# Tuning an antibody against an archaeal uL30-like protein

The surface this antibody covers is one face of a helix, the loop leading into it, and neighbouring strands and loops, a mix of hydrophobic and charged side chains. The target is the large ribosomal subunit protein uL30-like ferredoxin-like fold domain-containing protein from Candidatus Pacearchaeota.

Target sequence: MIAVIRIKGQVKVRRDFEDTLNRLRLKKKYSCIVIENPKKEELGMIEKVRDFVAFGEIDSETYKKLIEARGKFSKSKTHFRLHPPRKGIESKKHFGVGKGVLGNNGKEINKLIMRML

Starting antibody Fv: VH: EVQLLESGGGLVQPGGSLRLSCAASGLTSDDDVYTWVRQAPGKGLEWVSGIIRVLGLTYYADSVKGRFTISRDNSKNTLYLQMNSLRAEDTAVYYCAKASFDNFAIDYWGQGTLVTVSS VL: DIQMTQSPSSLSASVGDRVTITCRSSQGINNDLAWYQQKPEKAPQSLIYAASNRHSGVPSRFSGSGSGTDFTLTISNLQPEDFATYYCQQAESLLLTFGGGTKVEIK

Predicted starting complex, target first:
Amino acid sequence: MIAVIRIKGQVKVRRDFEDTLNRLRLKKKYSCIVIENPKKEELGMIEKVRDFVAFGEIDSETYKKLIEARGKFSKSKTHFRLHPPRKGIESKKHFGVGKGVLGNNGKEINKLIMRML
Amino acid sequence: EVQLLESGGGLVQPGGSLRLSCAASGLTSDDDVYTWVRQAPGKGLEWVSGIIRVLGLTYYADSVKGRFTISRDNSKNTLYLQMNSLRAEDTAVYYCAKASFDNFAIDYWGQGTLVTVSS
Amino acid sequence: DIQMTQSPSSLSASVGDRVTITCRSSQGINNDLAWYQQKPEKAPQSLIYAASNRHSGVPSRFSGSGSGTDFTLTISNLQPEDFATYYCQQAESLLLTFGGGTKVEIK
């Protein structure tokens, strides 16, 4: 089960990236999707926009808390609006560089989500 | 053109650990998807775990989640499967296999390595 | 997970026969289906990808068809070397799943 969070906003985003983000239902900054068994098309889209999102493996405990905190506005329980992360992030840096979160966070995505509830 | 060679199989006690290796040679790319597929004696094929190189993503079957870890050493072009907390039902021939990011159908298979979990 | 149901589980046929093996997925997988052949005590070999495309070196007597949820592998003019077990696999989603296999026995 993978979570994908849009980190970069809409300013000066090339159209093909914005189209791909829209197809993933990541239209706004800090939108989040959860995909239990990603299709190859979805993985291709995530790869294309990897510099605009944080992604990683979400565990069942974090997913339950995500639904409890944000699920009232998610009919499918697969799309959520998150708050800006407490204690901030570096939105232009990748995971592993300072407070960067772009790209694959692995299991650390769970801690990021908890900061955004 | 791609060759996959597994190693590291053997006999291990229940609760033990074993690390499988898969050396890949020939034409490889960042778009490669590497996977482990196992086959218990007299049984069918079961997907175990995979790694998507371009995303750095690892995925696991529910039967091995939390016990097995797939990894890759890019400098050695070698895939690993760390198997912990082994059970009798993990007894199988383990195949290393390769697909591509745009087609998850396997195009290359290794010859397999036998793992036996028995007291 | 996408469940793959393969039938029959086994069949017996004569050299020269036409045999058909079916595979059904629990949900739509477009044409993202692969077929593998496994001879006794050997590693599997790739036959078909994307439902109907033969891998290099696969004889033309092997053909795949279908889309969505229902797929078939057809072996025309069955040969002695076609004695093997055949597996389908969905290639649509990352959590790969295989059919249960079909053992083809030559009379």
């Amino acid at each position: 089960m993978i979570a994908v969070i849009r980190i970069k906003g809409q300013v000066k985003v090339r159209r093909d990236f914005e189209d791909t983000l829209n197809r993933l239902r990541l239209k706004k900054k800090y939108s989040c999707i959860v995909i239990e068994n990603p299709k190859k098309e979805e993985l291709g889209m995530i790869e294309k926009v990897r510099d605009f999102v944080a992604f990683g493996e979400i565990d069942s405990e974090t997913y339950k808390k995500l639904i409890e905190a944000r699920g009232k506005f998610s009919k499918s329980k697969t799309h959520f609006r998150l708050h800006p992360p407490r204690k901030g992030i570096e939105s232009k840096k990748h995971f592993g560089v300072g407070k960067g979160v772009l790209g694959n966070n692995g299991k650390e995505i769970n801690k990021l989500i908890m900061r955004m509830l | 053109e791609v060759q996959l060679l597994e190693s590291g199989g053997g006999l291990v006690q229940p609760g033990g650990s074993l690390r499988l290796s898969c050396a890949a040679s020939g034409l490889t790319s960042d778009d490669d998807v590497y996977t482990w597929v196992r086959q218990a004696p007299g049984k069918g094929l079961e997907w175990v775990s995979g790694i998507i190189r371009v995303l750095g993503l690892t995925y696991y079957a529910d039967s091995v989640k939390g016990r097995f870890t797939i990894s890759r050493d890019n400098s050695k072009n070698t895939l690993y499967l760390q198997m912990n907390s082994l059970r009798a039902e993990d007894t199988a021939v383990y195949y290393c296999a390769k697909a591509s990011f745009d087609n998850f159908a396997i195009d290359y298979w290794g010859q397999g390595t036998l793992v036996t979990v028995s007291s | 997970d996408i469940q793959m149901t393969q039938s029959p589980s086994s069949l017996s046929a004569s050299v020269g026969d036409r045999v058909t093996i079916t595979c059904r997925s629990s949900q739509g997988i477009n044409n993202d289906l692969a077929w593998y052949q496994q001879k006794p005590e050997k590693a599997p070999q790739s036959l078909i990808y994307a439902a109907s495309n033969r891998h290099s070196g696969v004889p033309s007597r092997f053909s795949g068809s279908g889309s969505g949820t229902d797929f078939t592998l057809t072996i025309s003019n069955l040969q002695p070397e076609d004695f093997a077990t055949y597996y389908c696999q969905q290639a649509e989603s990352l959590l790969l799943t295989f059919g249960g296999g079909t053992k083809v026995e030559i009379k």

Numbering runs sequentially along each chain, and antibody residues are marked heavy or light. At the start, CDR-H2 and CDR-H3 meet the helix around target Leu43 and Glu47, while the light chain meets target Asn37 through Lys40.

All structures and binding effects here are computed, not measured. Each mutant carries one swap and is compared with the parent, the best design so far.

1. Is heavy Leu55Lys predicted to out-bind the parent? No, it falls far short. In CDR-H2, the leucine rests against target Leu43, Glu47 and Phe55, and its backbone hydrogen-bonds to target Asn104. The mutant cannot be placed reliably, so its contacts are unknown, but burying a charge in this largely hydrophobic spot is probably costly.

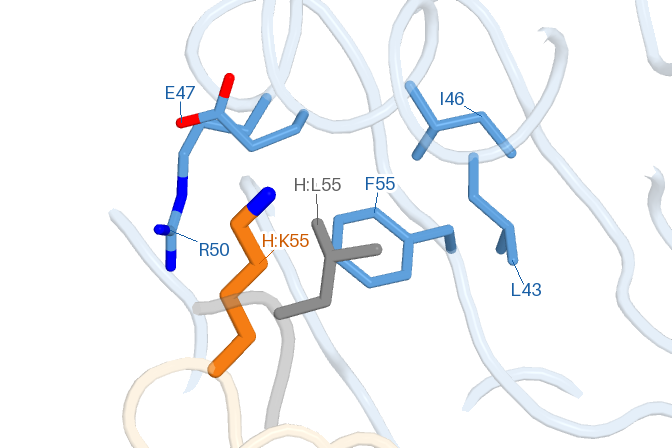
Heavy Leu55Lys overlaid on the parent's pose, with the old side chain gray, the new one orange, and target Leu43, Ile46, Glu47, Arg50 and Phe55 blue. Only one of the repeated predictions is pictured each time, with dashes for its possible hydrogen bonds; some don't hold up in repeat predictions, and the text doesn't count them.

2. What does light Ser93Ala do to predicted affinity? It raises it, and this mutant becomes the parent. Serine and alanine alike only graze target Asn37, Pro38 and Lys39 from this CDR-L3 position, so the contacts do not explain the gain.

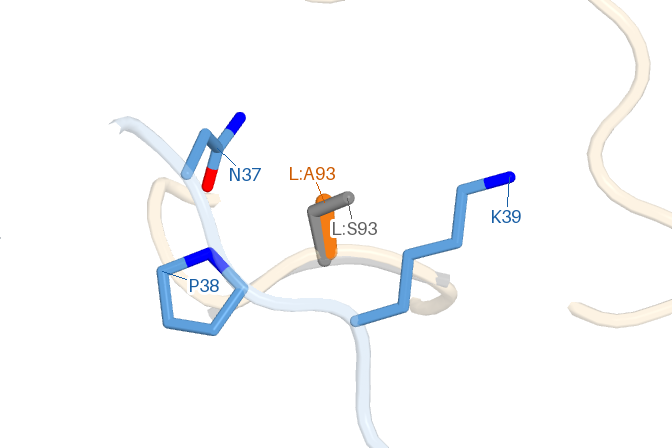
Light Ser93Ala beside target Asn37, Pro38 and Lys39.

3. Is modelled binding increased, decreased or unchanged by heavy Ala99Ser? Essentially unchanged, so the parent stays. Neither residue keeps a contact with the target at this CDR-H3 position, and the added hydroxyl seems to have nothing to offer the interface.

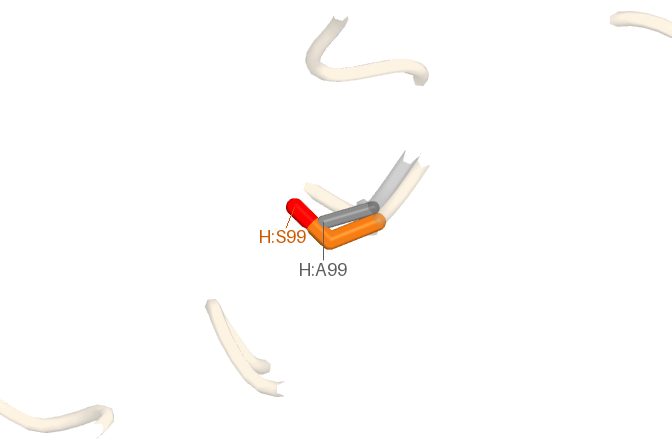
Heavy Ala99Ser, with no target residue near enough to draw.

4. Does light Glu92Tyr hurt or help predicted binding? It helps, and the swap is carried forward. Both CDR-L3 residues lie against target Lys39 and share a backbone-to-backbone hydrogen bond with target Lys40. A broad aromatic ring may cover the hydrocarbon stem of target Lys39 better. Losing an acid could also help, since the glutamate sits near target Glu41 in the starting model.

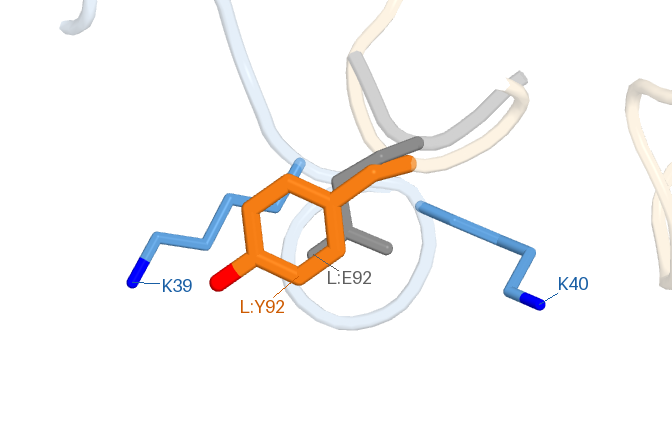
Light Glu92Tyr with target Lys39 and Lys40.

5. Can light Leu95Gln beat the parent's computed affinity? No, it falls short. Like leucine, glutamine at this CDR-L3 position touches target Asn37 and hydrogen-bonds to it through the backbone. The contacts leave it unclear why the more polar side chain does worse.

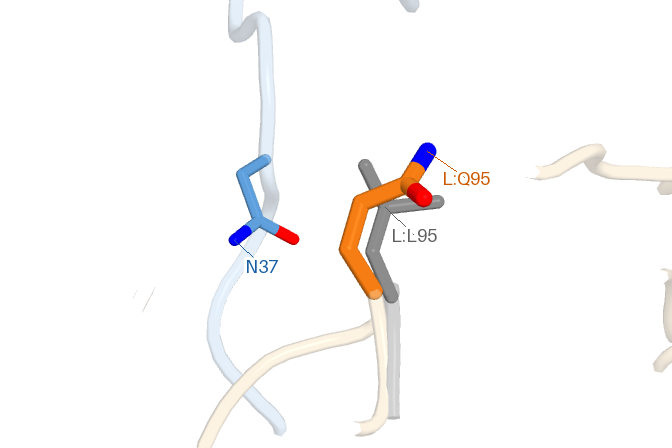
Light Leu95Gln next to target Asn37.

6. What happens to expected affinity with light Tyr92Asp? It drops. Aspartate keeps the backbone bond to target Lys40 but no longer leans on target Lys39, which light Ala93 now meets. Light Leu94 and Leu95 also lose their hold on target Asn37. A short acid near target Glu41 may be repelled, unsettling the loop.

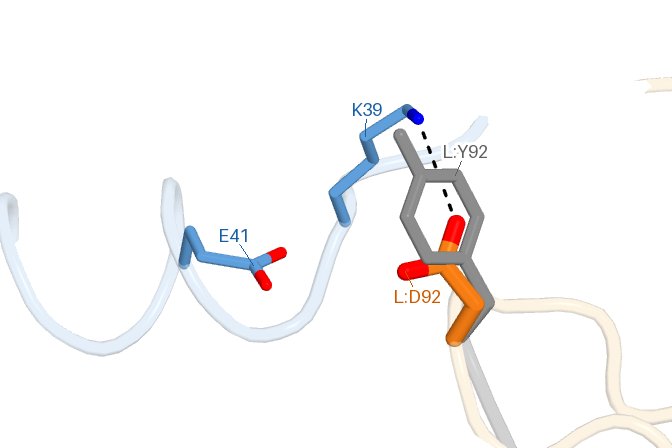
Light Tyr92Asp with target Lys39 and Glu41.

7. Does heavy Leu55Phe leave predicted binding higher, lower or unchanged? Lower. The ring keeps leucine's packing partners and adds target Ile46, while heavy Leu57 and Thr58 pick up target Glu57. However, the backbone bonds from heavy positions 55 and 56 to target Asn104 vanish, and heavy Val54 and Phe101 come away from target Glu47. The extra bulk appears to shift the fit, costing more than the new contacts repay.

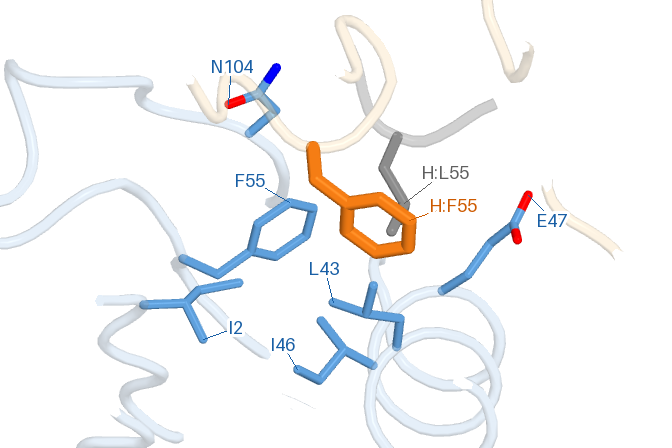
Heavy Leu55Phe among target Ile2, Leu43, Ile46, Glu47, Phe55 and Asn104.

8. Does heavy Asp31Arg hurt or help binding in the model? It helps, giving a new parent. The CDR-H1 aspartate has no lasting contact with the target, whereas arginine forms a salt bridge with target Glu47. Its longer reach and opposite charge probably account for the gain.

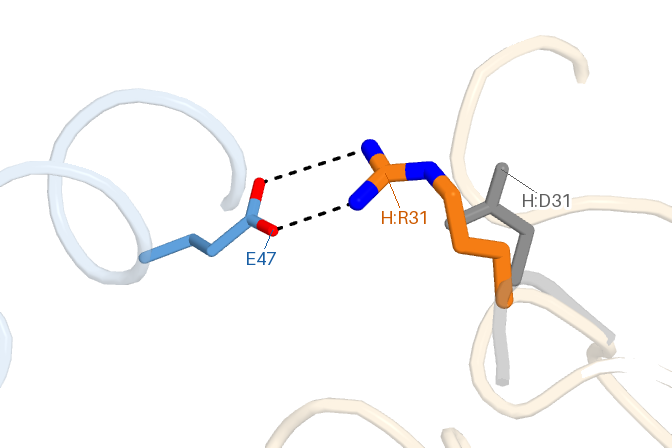
Heavy Asp31Arg with target Glu47.

9. Is heavy Leu57Ala expected to bind more tightly than the parent? No, it falls far behind. This CDR-H2 leucine covers target Ile2 and Phe55, both on strands, and alanine holds on to neither. A methyl group seems too small to reach this hydrophobic patch.

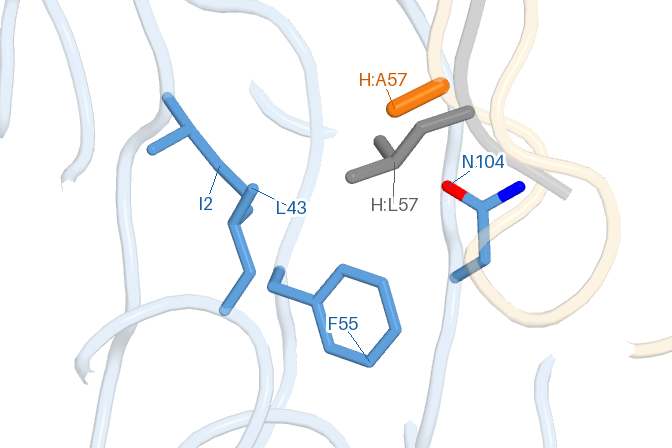
Heavy Leu57Ala with target Ile2, Leu43, Phe55 and Asn104.

10. What does heavy Val54Ile do to computed affinity? It leaves it about the same, and valine stays. Either residue rests on target Glu47 and makes a backbone hydrogen bond to target Arg50. The extra carbon in CDR-H2 finds no new partner.

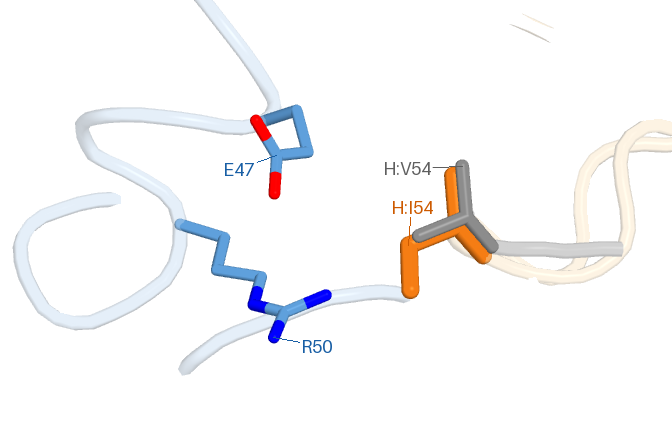
Heavy Val54Ile beside target Glu47 and Arg50.

11. Does predicted binding rise, fall or hold with heavy Gly56Arg? It roughly holds, and the parent is kept. The hydrogen bond from this CDR-H2 position to target Asn104 uses the backbone and survives the swap. Arginine adds no contact, and heavy Leu57 slips off target Phe55 without an evident net cost.

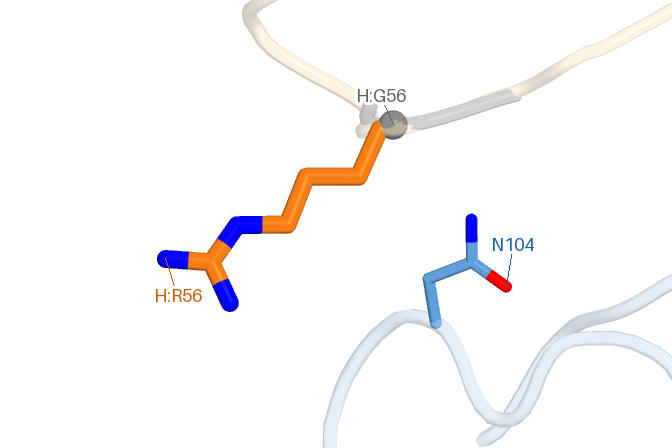
Heavy Gly56Arg near target Asn104.

12. Does light Tyr92Val help or hurt modelled binding? It hurts. Valine still touches target Lys39 and keeps the backbone bond to target Lys40, so the partners are the same. Since valine is also uncharged, the result suggests that tyrosine's size or ring matters, beyond simply not being an acid.

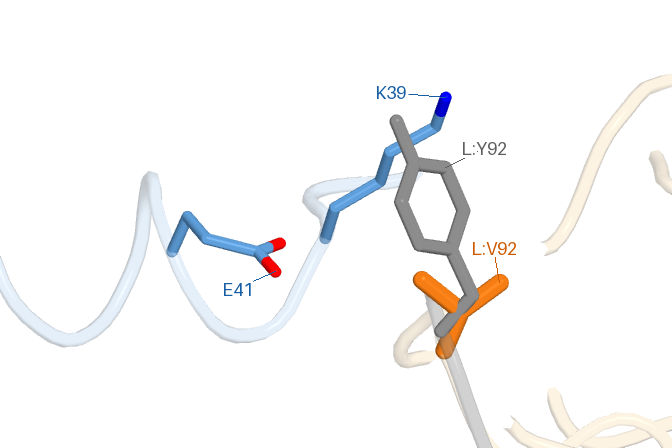
Light Tyr92Val with target Lys39 and Glu41.

13. Can heavy Thr58Ile out-bind the parent in the predictions? No, it roughly ties and is not kept. The CDR-H2 threonine only brushes target Glu57, and isoleucine makes no persistent contact, so there is apparently little to lose.

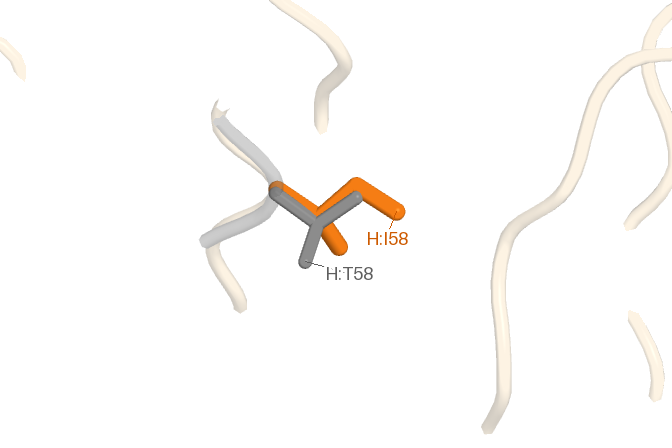
Heavy Thr58Ile, with no target residue within drawing range.

14. How does heavy Phe101Pro affect predicted affinity? It reduces it sharply. The CDR-H3 phenylalanine lies across target Leu43, Gly44 and Glu47, where glycine's lack of a side chain likely leaves room for a ring. Proline loses all of this and may also distort the loop. Elsewhere, heavy Ile52 meets target Leu43, and light Asp32 presses on target Lys40 but also nears the like-charged target Glu41.

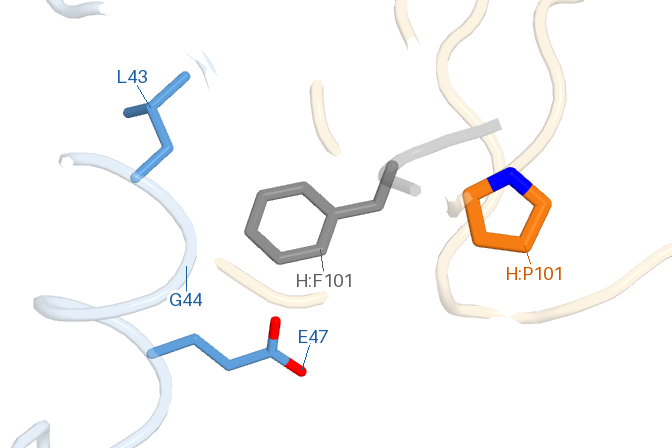
Heavy Phe101Pro with target Leu43, Gly44 and Glu47.

15. Is computed binding increased, decreased or unchanged by heavy Leu55Arg? Greatly decreased. Arginine keeps the backbone bond to target Asn104 but gives up leucine's packing against target Leu43, Glu47 and Phe55. The heavy Arg31 salt bridge also goes, as does the packing of light Leu94 on target Pro38. As with lysine, a long charged side chain seems ill suited here, even with an acid nearby.

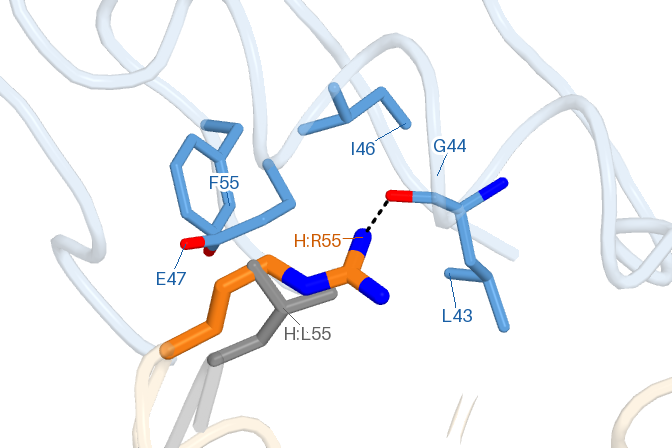
Heavy Leu55Arg among target Leu43, Gly44, Ile46, Glu47 and Phe55.

16. What does light Leu94Ile do to expected affinity? Very little, so leucine stays. Isoleucine preserves this CDR-L3 residue's backbone bonds to target Asn37 and Pro38 and still rests on that proline. It lets go of target Leu43, but heavy Ile52 now touches that residue, perhaps compensating.

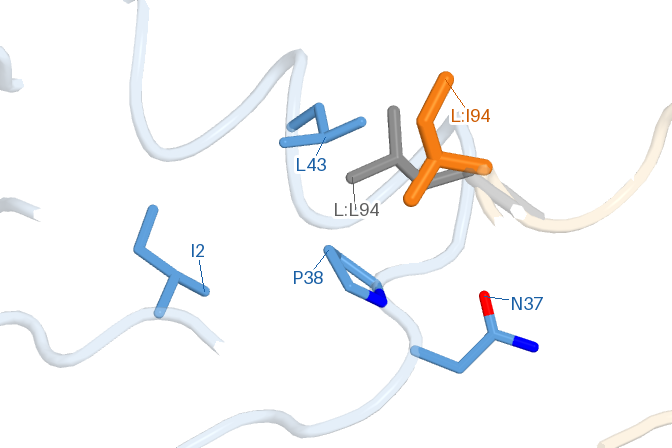
Light Leu94Ile with target Ile2, Asn37, Pro38 and Leu43.

17. Does heavy Thr58Asn hurt or help predicted binding? Neither, and the parent stands. Asparagine loses threonine's glancing contact with target Glu57 and gains nothing. With polar and hydrophobic replacements faring alike, this side chain looks peripheral.

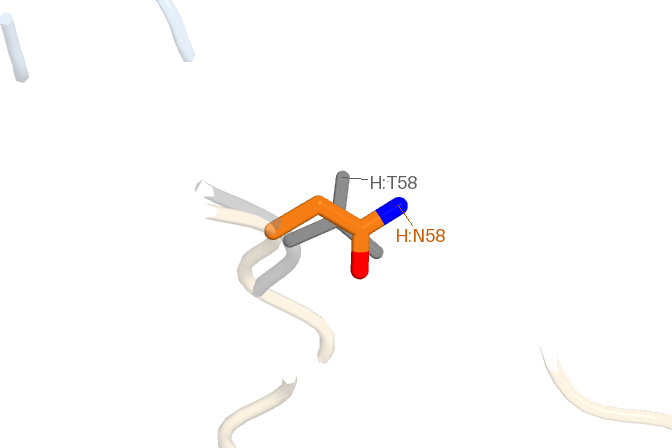
Heavy Thr58Asn, with no target residue close enough to show.

The best design overall is light Ser93Ala + light Glu92Tyr + heavy Asp31Arg. It is predicted to bind far better than the starting antibody, and its interface is modelled with confidence.

Final sequence: VH: EVQLLESGGGLVQPGGSLRLSCAASGLTSDRDVYTWVRQAPGKGLEWVSGIIRVLGLTYYADSVKGRFTISRDNSKNTLYLQMNSLRAEDTAVYYCAKASFDNFAIDYWGQGTLVTVSS VL: DIQMTQSPSSLSASVGDRVTITCRSSQGINNDLAWYQQKPEKAPQSLIYAASNRHSGVPSRFSGSGSGTDFTLTISNLQPEDFATYYCQQAYALLLTFGGGTKVEIK

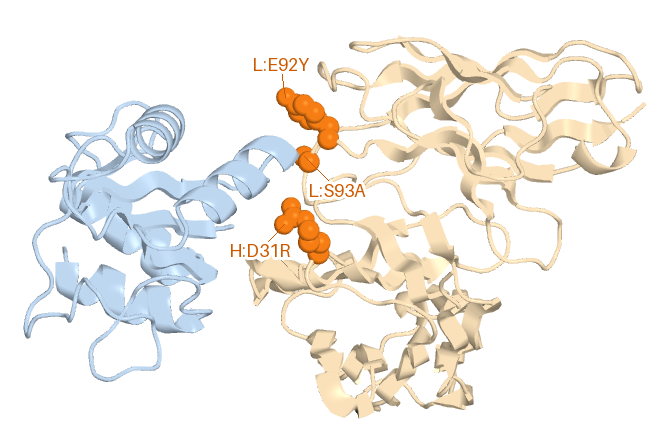
The final complex, with the target pale blue, the antibody pale orange, and the side chains of heavy Arg31, light Tyr92 and light Ala93 as orange spheres.

So what does this target want from a binder? The predictions favor well-fitted hydrophobic side chains at the centre: heavy Leu55 between target Leu43 and Phe55, heavy Leu57 over target Ile2 and Phe55, and the ring of heavy Phe101 above target Gly44. Heavy Phe104 also lies on the helix, though no mutant tests it.

Around that centre, they favor a long positive side chain at heavy 31 to pair with target Glu47, tyrosine at light 92 against target Lys39, alanine at light 93 and leucine at light 95. Backbone hydrogen bonds tie CDR-L3 to target Asn37, Pro38 and Lys40, and CDR-H2 to target Arg50 and Asn104, while light Asp32 adds an untested salt bridge to target Lys40. The swaps tried at heavy 54, 56, 58 and 99 and light 94 make little difference.

The predictions argue most strongly against a positive charge at heavy 55, trimming heavy 57 to alanine, and proline at heavy 101. They also disfavor a bulky ring at heavy 55, a small or acidic residue at light 92, and glutamine at light 95.